# Nanobody variants against a DUF2703 domain-containing protein

The target is a bacterial DUF2703 domain-containing protein.

Target sequence: MTLLVIRHASPSAPRPQLPAQLSGHRVLCSDCASLSEVRQCLCQPQARSADWVLLDVGTADEAQWQAEGGALQAALERLPAQYIELQARSEPGLDARLRLQHGPAAVVVDQRSQQAGYPLSLAIVGRRLAQEG

Starting nanobody, numbered sequentially: EVQLLESGGGEVQPGGSLRLSCAASGFTFVVLLQSWYRQAPGKQREWVSHIDSDGNIKYAESVKGRFTISRDNAKNTLYLQMSSLRAEDTAVYYCARGERYDGNIVYVWGQGTLVTVKP

Structure prediction before any mutation:
């Protein structure tokens, strides 16, 4: 029983404080420095067995989106879990970048910084996990 | 956060009509935006219409004059009346809601309801 947090951020960015457990589920975090690493993480057994994913999309330049967008879309389409998309206010959402048929259950747009959006995203997932189990 | 459930989709002939409903449940905070989106296979999700917090209504150019958005606050339900339907209106239709939580905005979508316009 796991919640997987996939965090796309620069290596120097402050890491959010994550609980070890949420609504009886173990919280795991994968730190990614690129969209390629996000895609790789989504394809790993840890992501495929998670009950929920919190995807902190972060920022990437247009070259990364051009190079990785199709593969990232395919990885998200194959993800068994539902997921929350966390975005910075200045970034387009995944629906503007990709043609997802398996979209997020919710999108949290952080009006201050992506780190301010983590408590709300975790609260949403926590309520969803409590309802399920 | 709010949870959304769409209904009313189905198959219809060109020129026909359908009414979609979106029931909202769960915790509701400050509602900023209630919207309909649609997505055809292999395409990006497309905004269709919305009602903002002031009650102002807007439509995408492709549906103006054919679609009407409305809401029933007592039933916590959003509607989309579709008429003069065309083949290009075939898509999964999603309702969405934007709500403000302190320093964040949360956008939530329902699971969608399929509308198919067949010759």
């Amino acid at each position: 029983m796991t919640l997987l947090v996939i965090r796309h951020a620069s290596p120097s960015a402050p890491r959010p404080q994550l609980p070890a457990q949420l609504s009886g589920h173990r919280v795991l975090c994968s730190d990614c420095a690129s969209l390629s690493e996000v895609r790789q993480c989504l394809c790993q057994p840890q992501a495929r067995s998670a009950d929920w994913v919190l995807l902190d999309v972060g920022t990437a330049d247009e070259a990364q989106w051009q190079a990785e967008g199709g593969a990232l879309q395919a990885a998200l389409e194959r993800l068994p879990a539902q997921y929350i998309e966390l975005q910075a206010r200045s970034e387009p959402g995944l629906d503007a970048r990709l043609r997802l048929q398996h979209g997020p259950a919710a999108v949290v747009v952080d009006q201050r910084s992506q780190q301010a959006g983590y408590p709300l995203s975790l609260a949403i997932v926590g309520r969803r996990l409590a309802q399920e189990g | 956060e709010v949870q959304l459930l769409e209904s009313g989709g189905g198959e219809v002939q060109p020129g026909g009509s359908l009414r979609l409903s979106c029931a909202a449940s769960g915790f509701t905070f400050v509602v900023l935006l209630q919207s309909w989106y649609r997505q055809a296979p292999g395409k990006q999700r497309e905004w269709v219409s919305h009602i903002d917090s002031d009650g102002n209504i807007k439509y995408a150019e492709s549906v103006k004059g054919r679609f009407t958005i409305s809401r029933d606050n007592a039933k916590n339900t959003l509607y989309l009346q579709m008429s003069s339907l065309r083949a290009e209106d075939t898509a999964v239709y999603y309702c969405a809601r934007g709500e403000r939580y302190d320093g964040n905005i949360v956008y939530v979508w329902g699971q969608g309801t399929l509308v198919t316009v067949k010759p």

All structures and binding effects described here are computed rather than measured.

## CDR3 along the target strand

The first candidate carries p.Val106Leu in the binder's CDR3 loop, where valine rests against target Val108 and Leu120. In this binder, the replacement greatly boosts predicted binding and is kept. Leucine contacts target Ile124 instead, suggesting that its longer side chain better reaches this hydrophobic part of the helix.

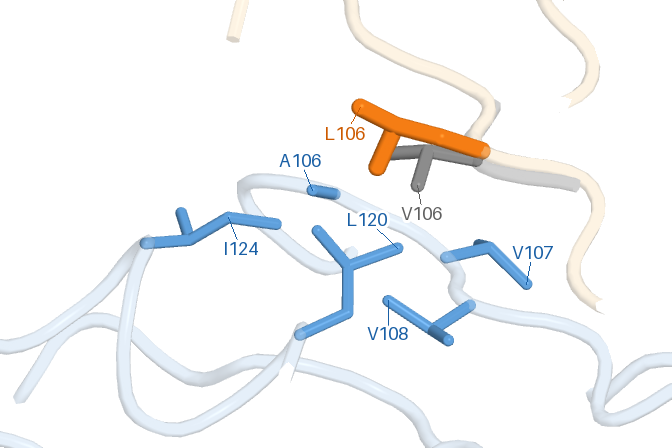
The p.Val106Leu site (old side chain gray, new orange) with target Val108, Leu120 and Ile124 (blue). Dashes in these pictures mark polar contacts in a single prediction; the description keeps to bonds found in a majority of the models.

Next, p.Ile105Leu replaces a CDR3 residue that forms a backbone hydrogen bond with target Val109 and touches target Gln111. In a word, the prediction is worse. Leucine keeps both contacts, so they do not explain the decline; isoleucine's preference for strand geometry may contribute.

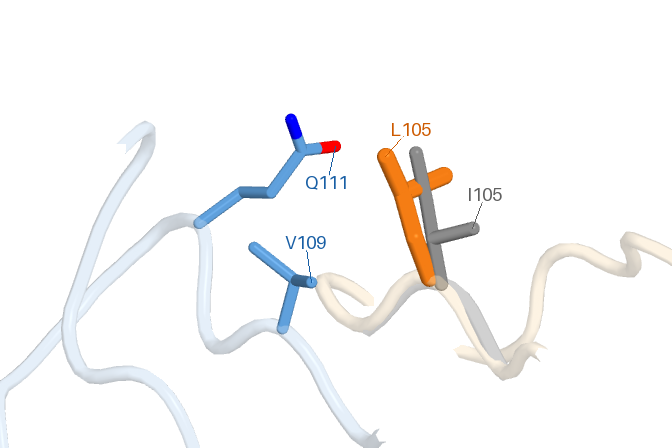
The p.Ile105Leu site with target Val109 and Gln111.

The pair p.Ile105Leu + p.Leu106Val alters the residues contacting target Val109, Gln111 and Ile124. With both in the binder, predicted affinity falls sharply. Leu105 preserves its position's contacts, while valine returns to target Val108 and Leu120. The larger drop than with p.Ile105Leu alone supports leucine at binder position 106.

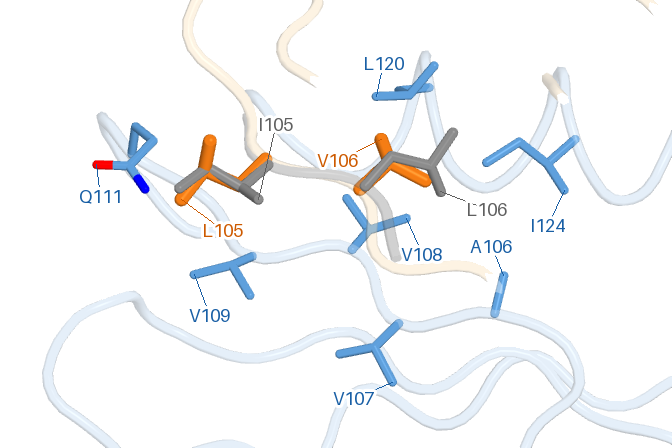
The p.Ile105Leu + p.Leu106Val sites with target Val108, Val109, Gln111, Leu120 and Ile124.

With p.Leu106Ile, an isomer replaces the leucine touching target Ile124. Modelled recognition of the target is much poorer than in the best design so far. No reliable bound arrangement emerges. Isoleucine, like valine, branches next to the backbone, a shape that may fit badly here.

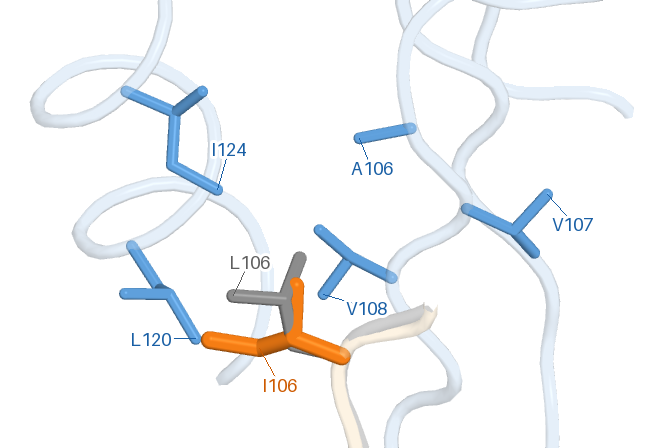
The p.Leu106Ile site with target Val108, Leu120 and Ile124.

The replacement p.Ile105His puts a polar ring where isoleucine meets target Val109 and Gln111. This candidate is predicted to bind less well than the best design so far. Histidine retains both contacts, but neighbouring binder Asn104 loses target Leu120, which may reflect a small shift of the loop.

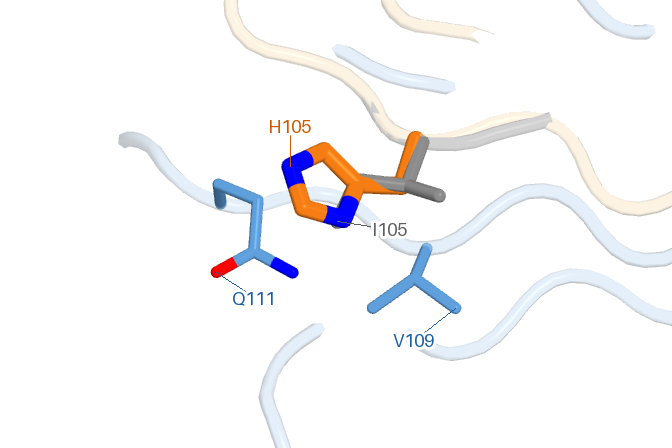
The p.Ile105His site with target Val109 and Gln111.

## CDR3 between strand, loop and helix

In p.Asn104Leu, the outgoing asparagine lies against target Val108 and Leu120. The replacement improves computed binding and is carried forward. Leucine contacts target Asp110, Ala116, Gly117 and Leu120, a largely nonpolar patch that probably suits it better than an amide. In the framework, binder Arg45 gains a salt bridge to target Asp95, and binder Gln3 a hydrogen bond to target Gln131.

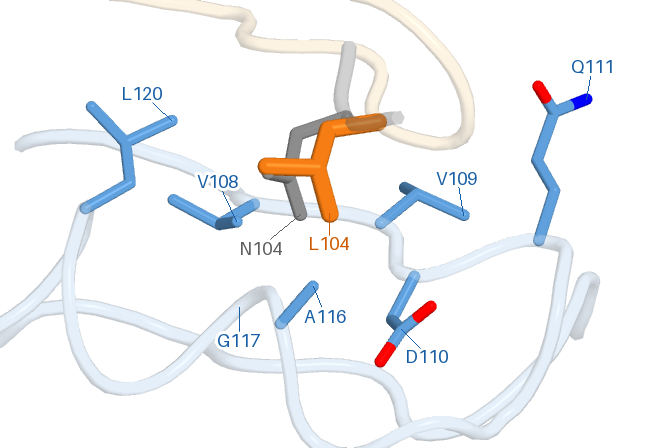
The p.Asn104Leu site with target Asp110, Ala116, Gly117 and Leu120.

The next candidate, p.Tyr107Pro, changes a tyrosine that pairs its backbone with target Val107 and leans on target Val107 and Val109. The predicted result is, in short, much worse. The binder can no longer be placed with confidence. Proline lacks both a backbone amide hydrogen and an aromatic ring, so it plausibly disrupts pairing and packing.

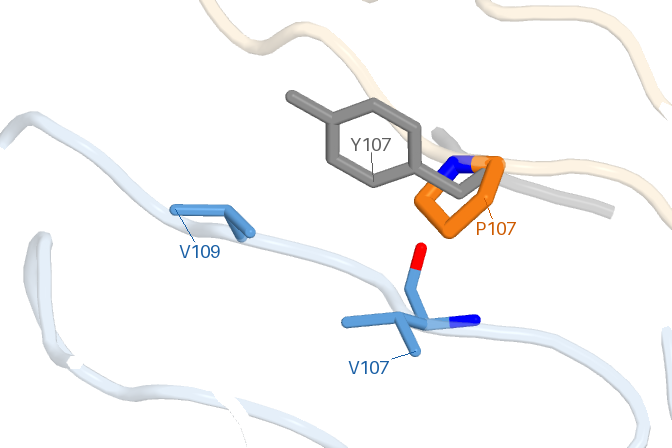
The p.Tyr107Pro variant, overlaid on the earlier design's pose, with target Val107 and Val109.

In p.Gly103Tyr + p.Ile105Leu, the glycine bonds to the backbone of target Gln111, while the isoleucine contacts target Val109 and Gln111. When both replacements enter the binder, predicted affinity rises, and both are kept. The backbone bonds persist. Tyr103 lies against target Arg112 and hydrogen-bonds to it, and Leu105 adds packing against target Val109, although binder Asp102 loses its salt bridge to that arginine. Tyrosine is the likelier contributor given the earlier p.Ile105Leu result, but neither replacement is isolated in this background.

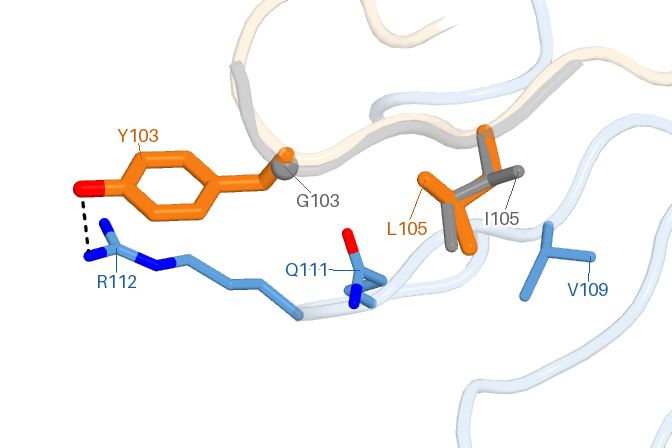
The p.Gly103Tyr + p.Ile105Leu sites with target Val109, Gln111 and Arg112.

## The CDR3 flanks and CDR1

The replacement p.Val108Phe enlarges a binder residue that only grazes target Ala105, Ala106 and Arg128. In this variant, predicted recognition is far poorer than in the best design so far. Phenylalanine gains contact with target Ala106 and Ile124, but binder Phe29 loses target Leu120, and binder Arg45 loses its bond to target Pro104. The ring may push the binder out of position.

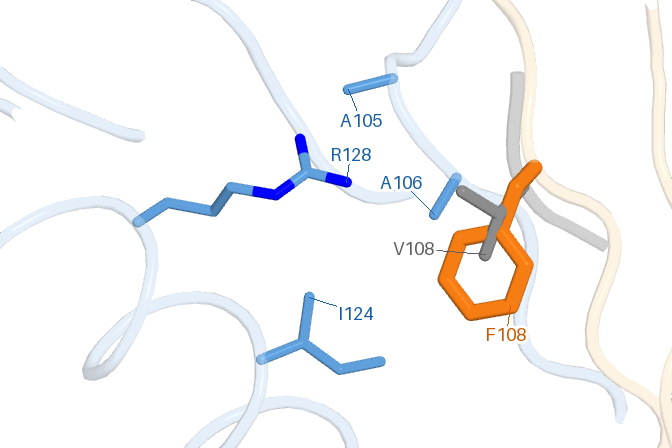
The p.Val108Phe site with target Ala105, Ala106, Ile124 and Arg128.

The pair p.Phe29Leu + p.Arg100Asn changes a CDR1 ring resting on target Leu120 and a CDR3 arginine with no stable target contact. The expected result is a much weaker binder than the best design so far. Leu29 makes no lasting contact, and Asn100 merely brushes target Gln111. Loss of the ring's packing is a plausible cause, though the two effects are not separated.

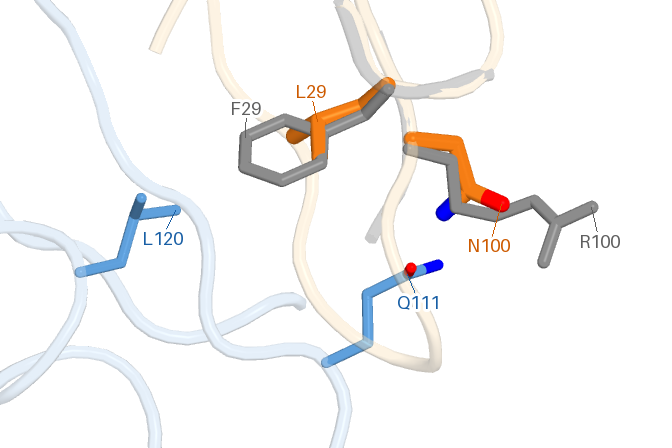
The p.Phe29Leu + p.Arg100Asn sites with target Gln111 and Leu120.

## Side chains across CDR3

With p.Leu104Asn + p.Tyr107Gly, the affected residues are the leucine on the patch around target Leu120 and the tyrosine paired with target Val107. Together the replacements greatly reduce predicted binding. No dependable complex is obtained; lost nonpolar surface and a more flexible backbone could both contribute.

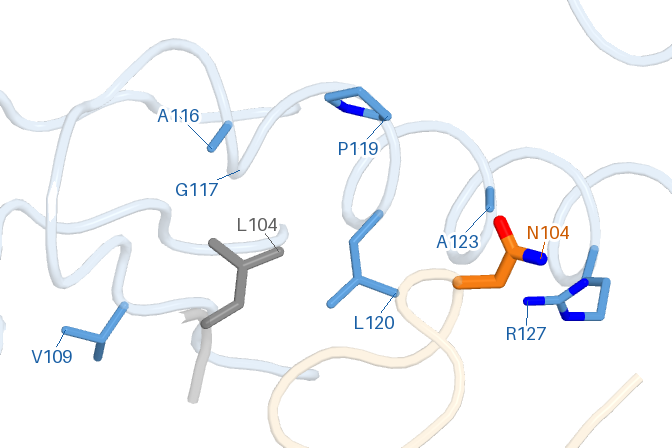
The p.Leu104Asn site, overlaid on the earlier design's pose, with target Ala116, Gly117 and Leu120.

Next, p.Tyr107Trp enlarges the ring that lies on target Val107. Put briefly, the prediction is far worse. Tryptophan keeps the backbone bond but loses that packing, and binder Gln39, Arg45 and Trp109 each lose a contact. The bulkier ring may unsettle the adjoining framework.

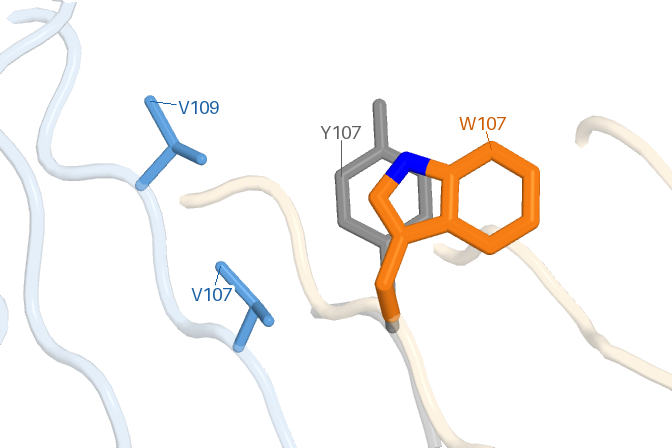
The p.Tyr107Trp site with target Val107 and Val109.

The pair p.Leu104Asn + p.Leu105Gln substitutes amides for two leucines, one on the patch around target Leu120 and one against target Val109 and Gln111. With these in place, computed affinity falls steeply. The binding arrangement is uncertain. The result is consistent with a need for nonpolar side chains here, without singling out either position.

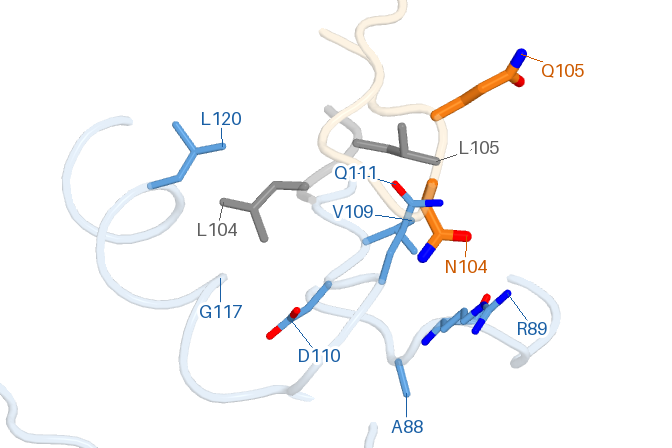
The p.Leu104Asn + p.Leu105Gln variant, overlaid on the earlier design's pose, with target Val109, Gln111 and Leu120.

In p.Tyr103Trp, the outgoing tyrosine engages target Arg112 and the backbone of target Gln111. Modelled recognition is about equal to that of the best design so far, and tyrosine stays. Tryptophan keeps the backbone bond and arginine packing, hydrogen-bonds to target Asp110 instead of Arg112, and touches target Ala116. Either hydrogen-bonding aromatic appears to serve.

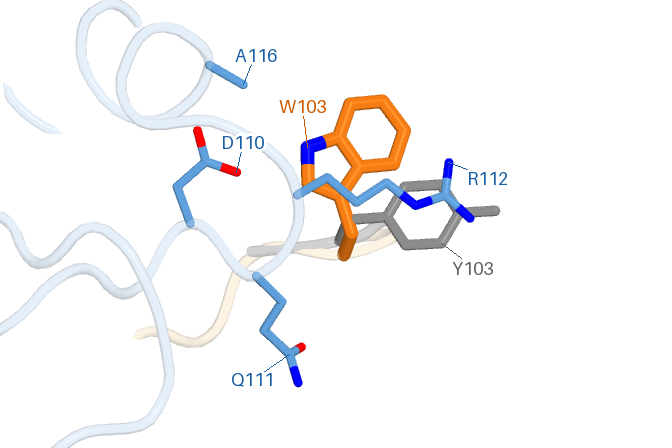
The p.Tyr103Trp site with target Asp110, Gln111, Arg112 and Ala116.

The replacement p.Tyr103Leu puts an aliphatic side chain where the same ring meets target Arg112. It is predicted to give a far poorer binder than the best design so far. Leucine retains the backbone bond and touches the arginine but cannot hydrogen-bond through its side chain, and binder Gln39, Arg45 and Trp109 lose hydrogen bonds. A flat ring with a polar group probably suits this charged loop better.

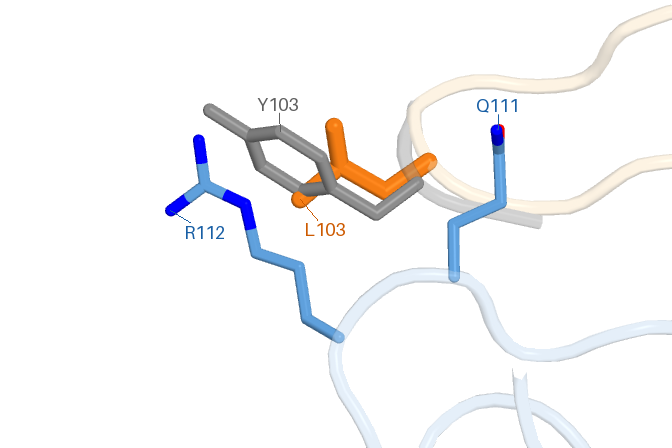
The p.Tyr103Leu site with target Gln111 and Arg112.

With p.Arg100Gln, a neutral amide replaces an arginine that has no persistent target contact. This leaves predicted binding essentially unaltered, and arginine is retained. Glutamine only skims target Gln111, suggesting that neither side chain contributes much.

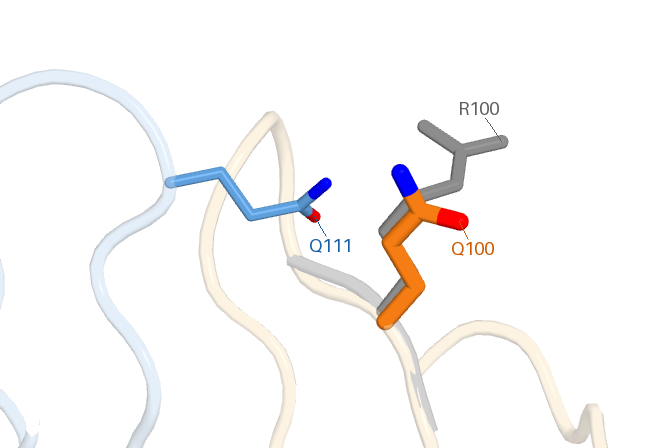
The p.Arg100Gln site with target Gln111.

In p.Leu106Arg, the outgoing leucine now lies in light contact with target Ala106, Val107, Val108, Leu120 and Ile124. The computed verdict is much worse. No trustworthy bound structure results, probably because a long, charged side chain is poorly accommodated in these nonpolar surroundings.

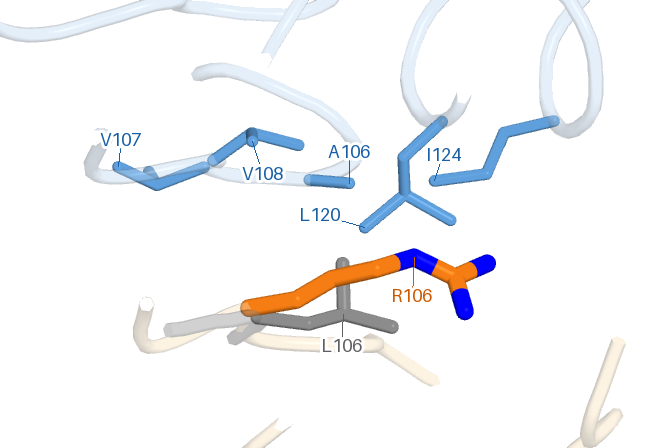
The p.Leu106Arg variant, overlaid on the earlier design's pose, with target Val108, Leu120 and Ile124.

## The whole interface

The best design overall carries p.Gly103Tyr + p.Asn104Leu + p.Ile105Leu + p.Val106Leu. It is predicted to bind far better than the start, with a confidently modelled interface.

Final sequence: EVQLLESGGGEVQPGGSLRLSCAASGFTFVVLLQSWYRQAPGKQREWVSHIDSDGNIKYAESVKGRFTISRDNAKNTLYLQMSSLRAEDTAVYYCARGERYDYLLLYVWGQGTLVTVKP

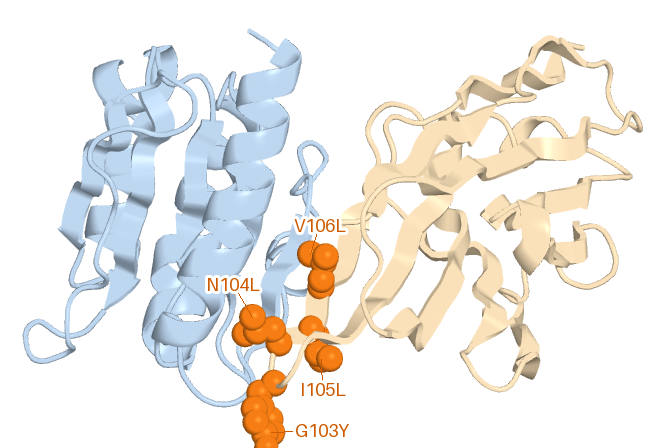
The final complex, with the target pale blue, the binder pale orange and side chains that differ from the start as orange spheres.

The predictions favor a binder that runs alongside the target's strand, with binder positions 103, 105, 107 and 109 forming backbone bonds to target Gln111, Val109, Val107 and Ala105, respectively. On the binder, they favor tyrosine or tryptophan at 103, leucine at 104 and 106 facing the nonpolar surface between strand and helix, and tyrosine at 107. Position 105 suits an aliphatic residue: isoleucine leads in the single comparisons, although the best design has leucine. Binder Phe29 covers target Leu120, while framework residues add polar contacts, including salt bridges from Glu1 to target Arg127 and Arg128.

In the binder, the predictions disfavor leucine at 103, asparagine at 104, histidine at 105, valine, isoleucine or arginine at 106, proline or tryptophan at 107, and phenylalanine at 108. Added bulk appears useful only where it fits without displacing the rest of the interface.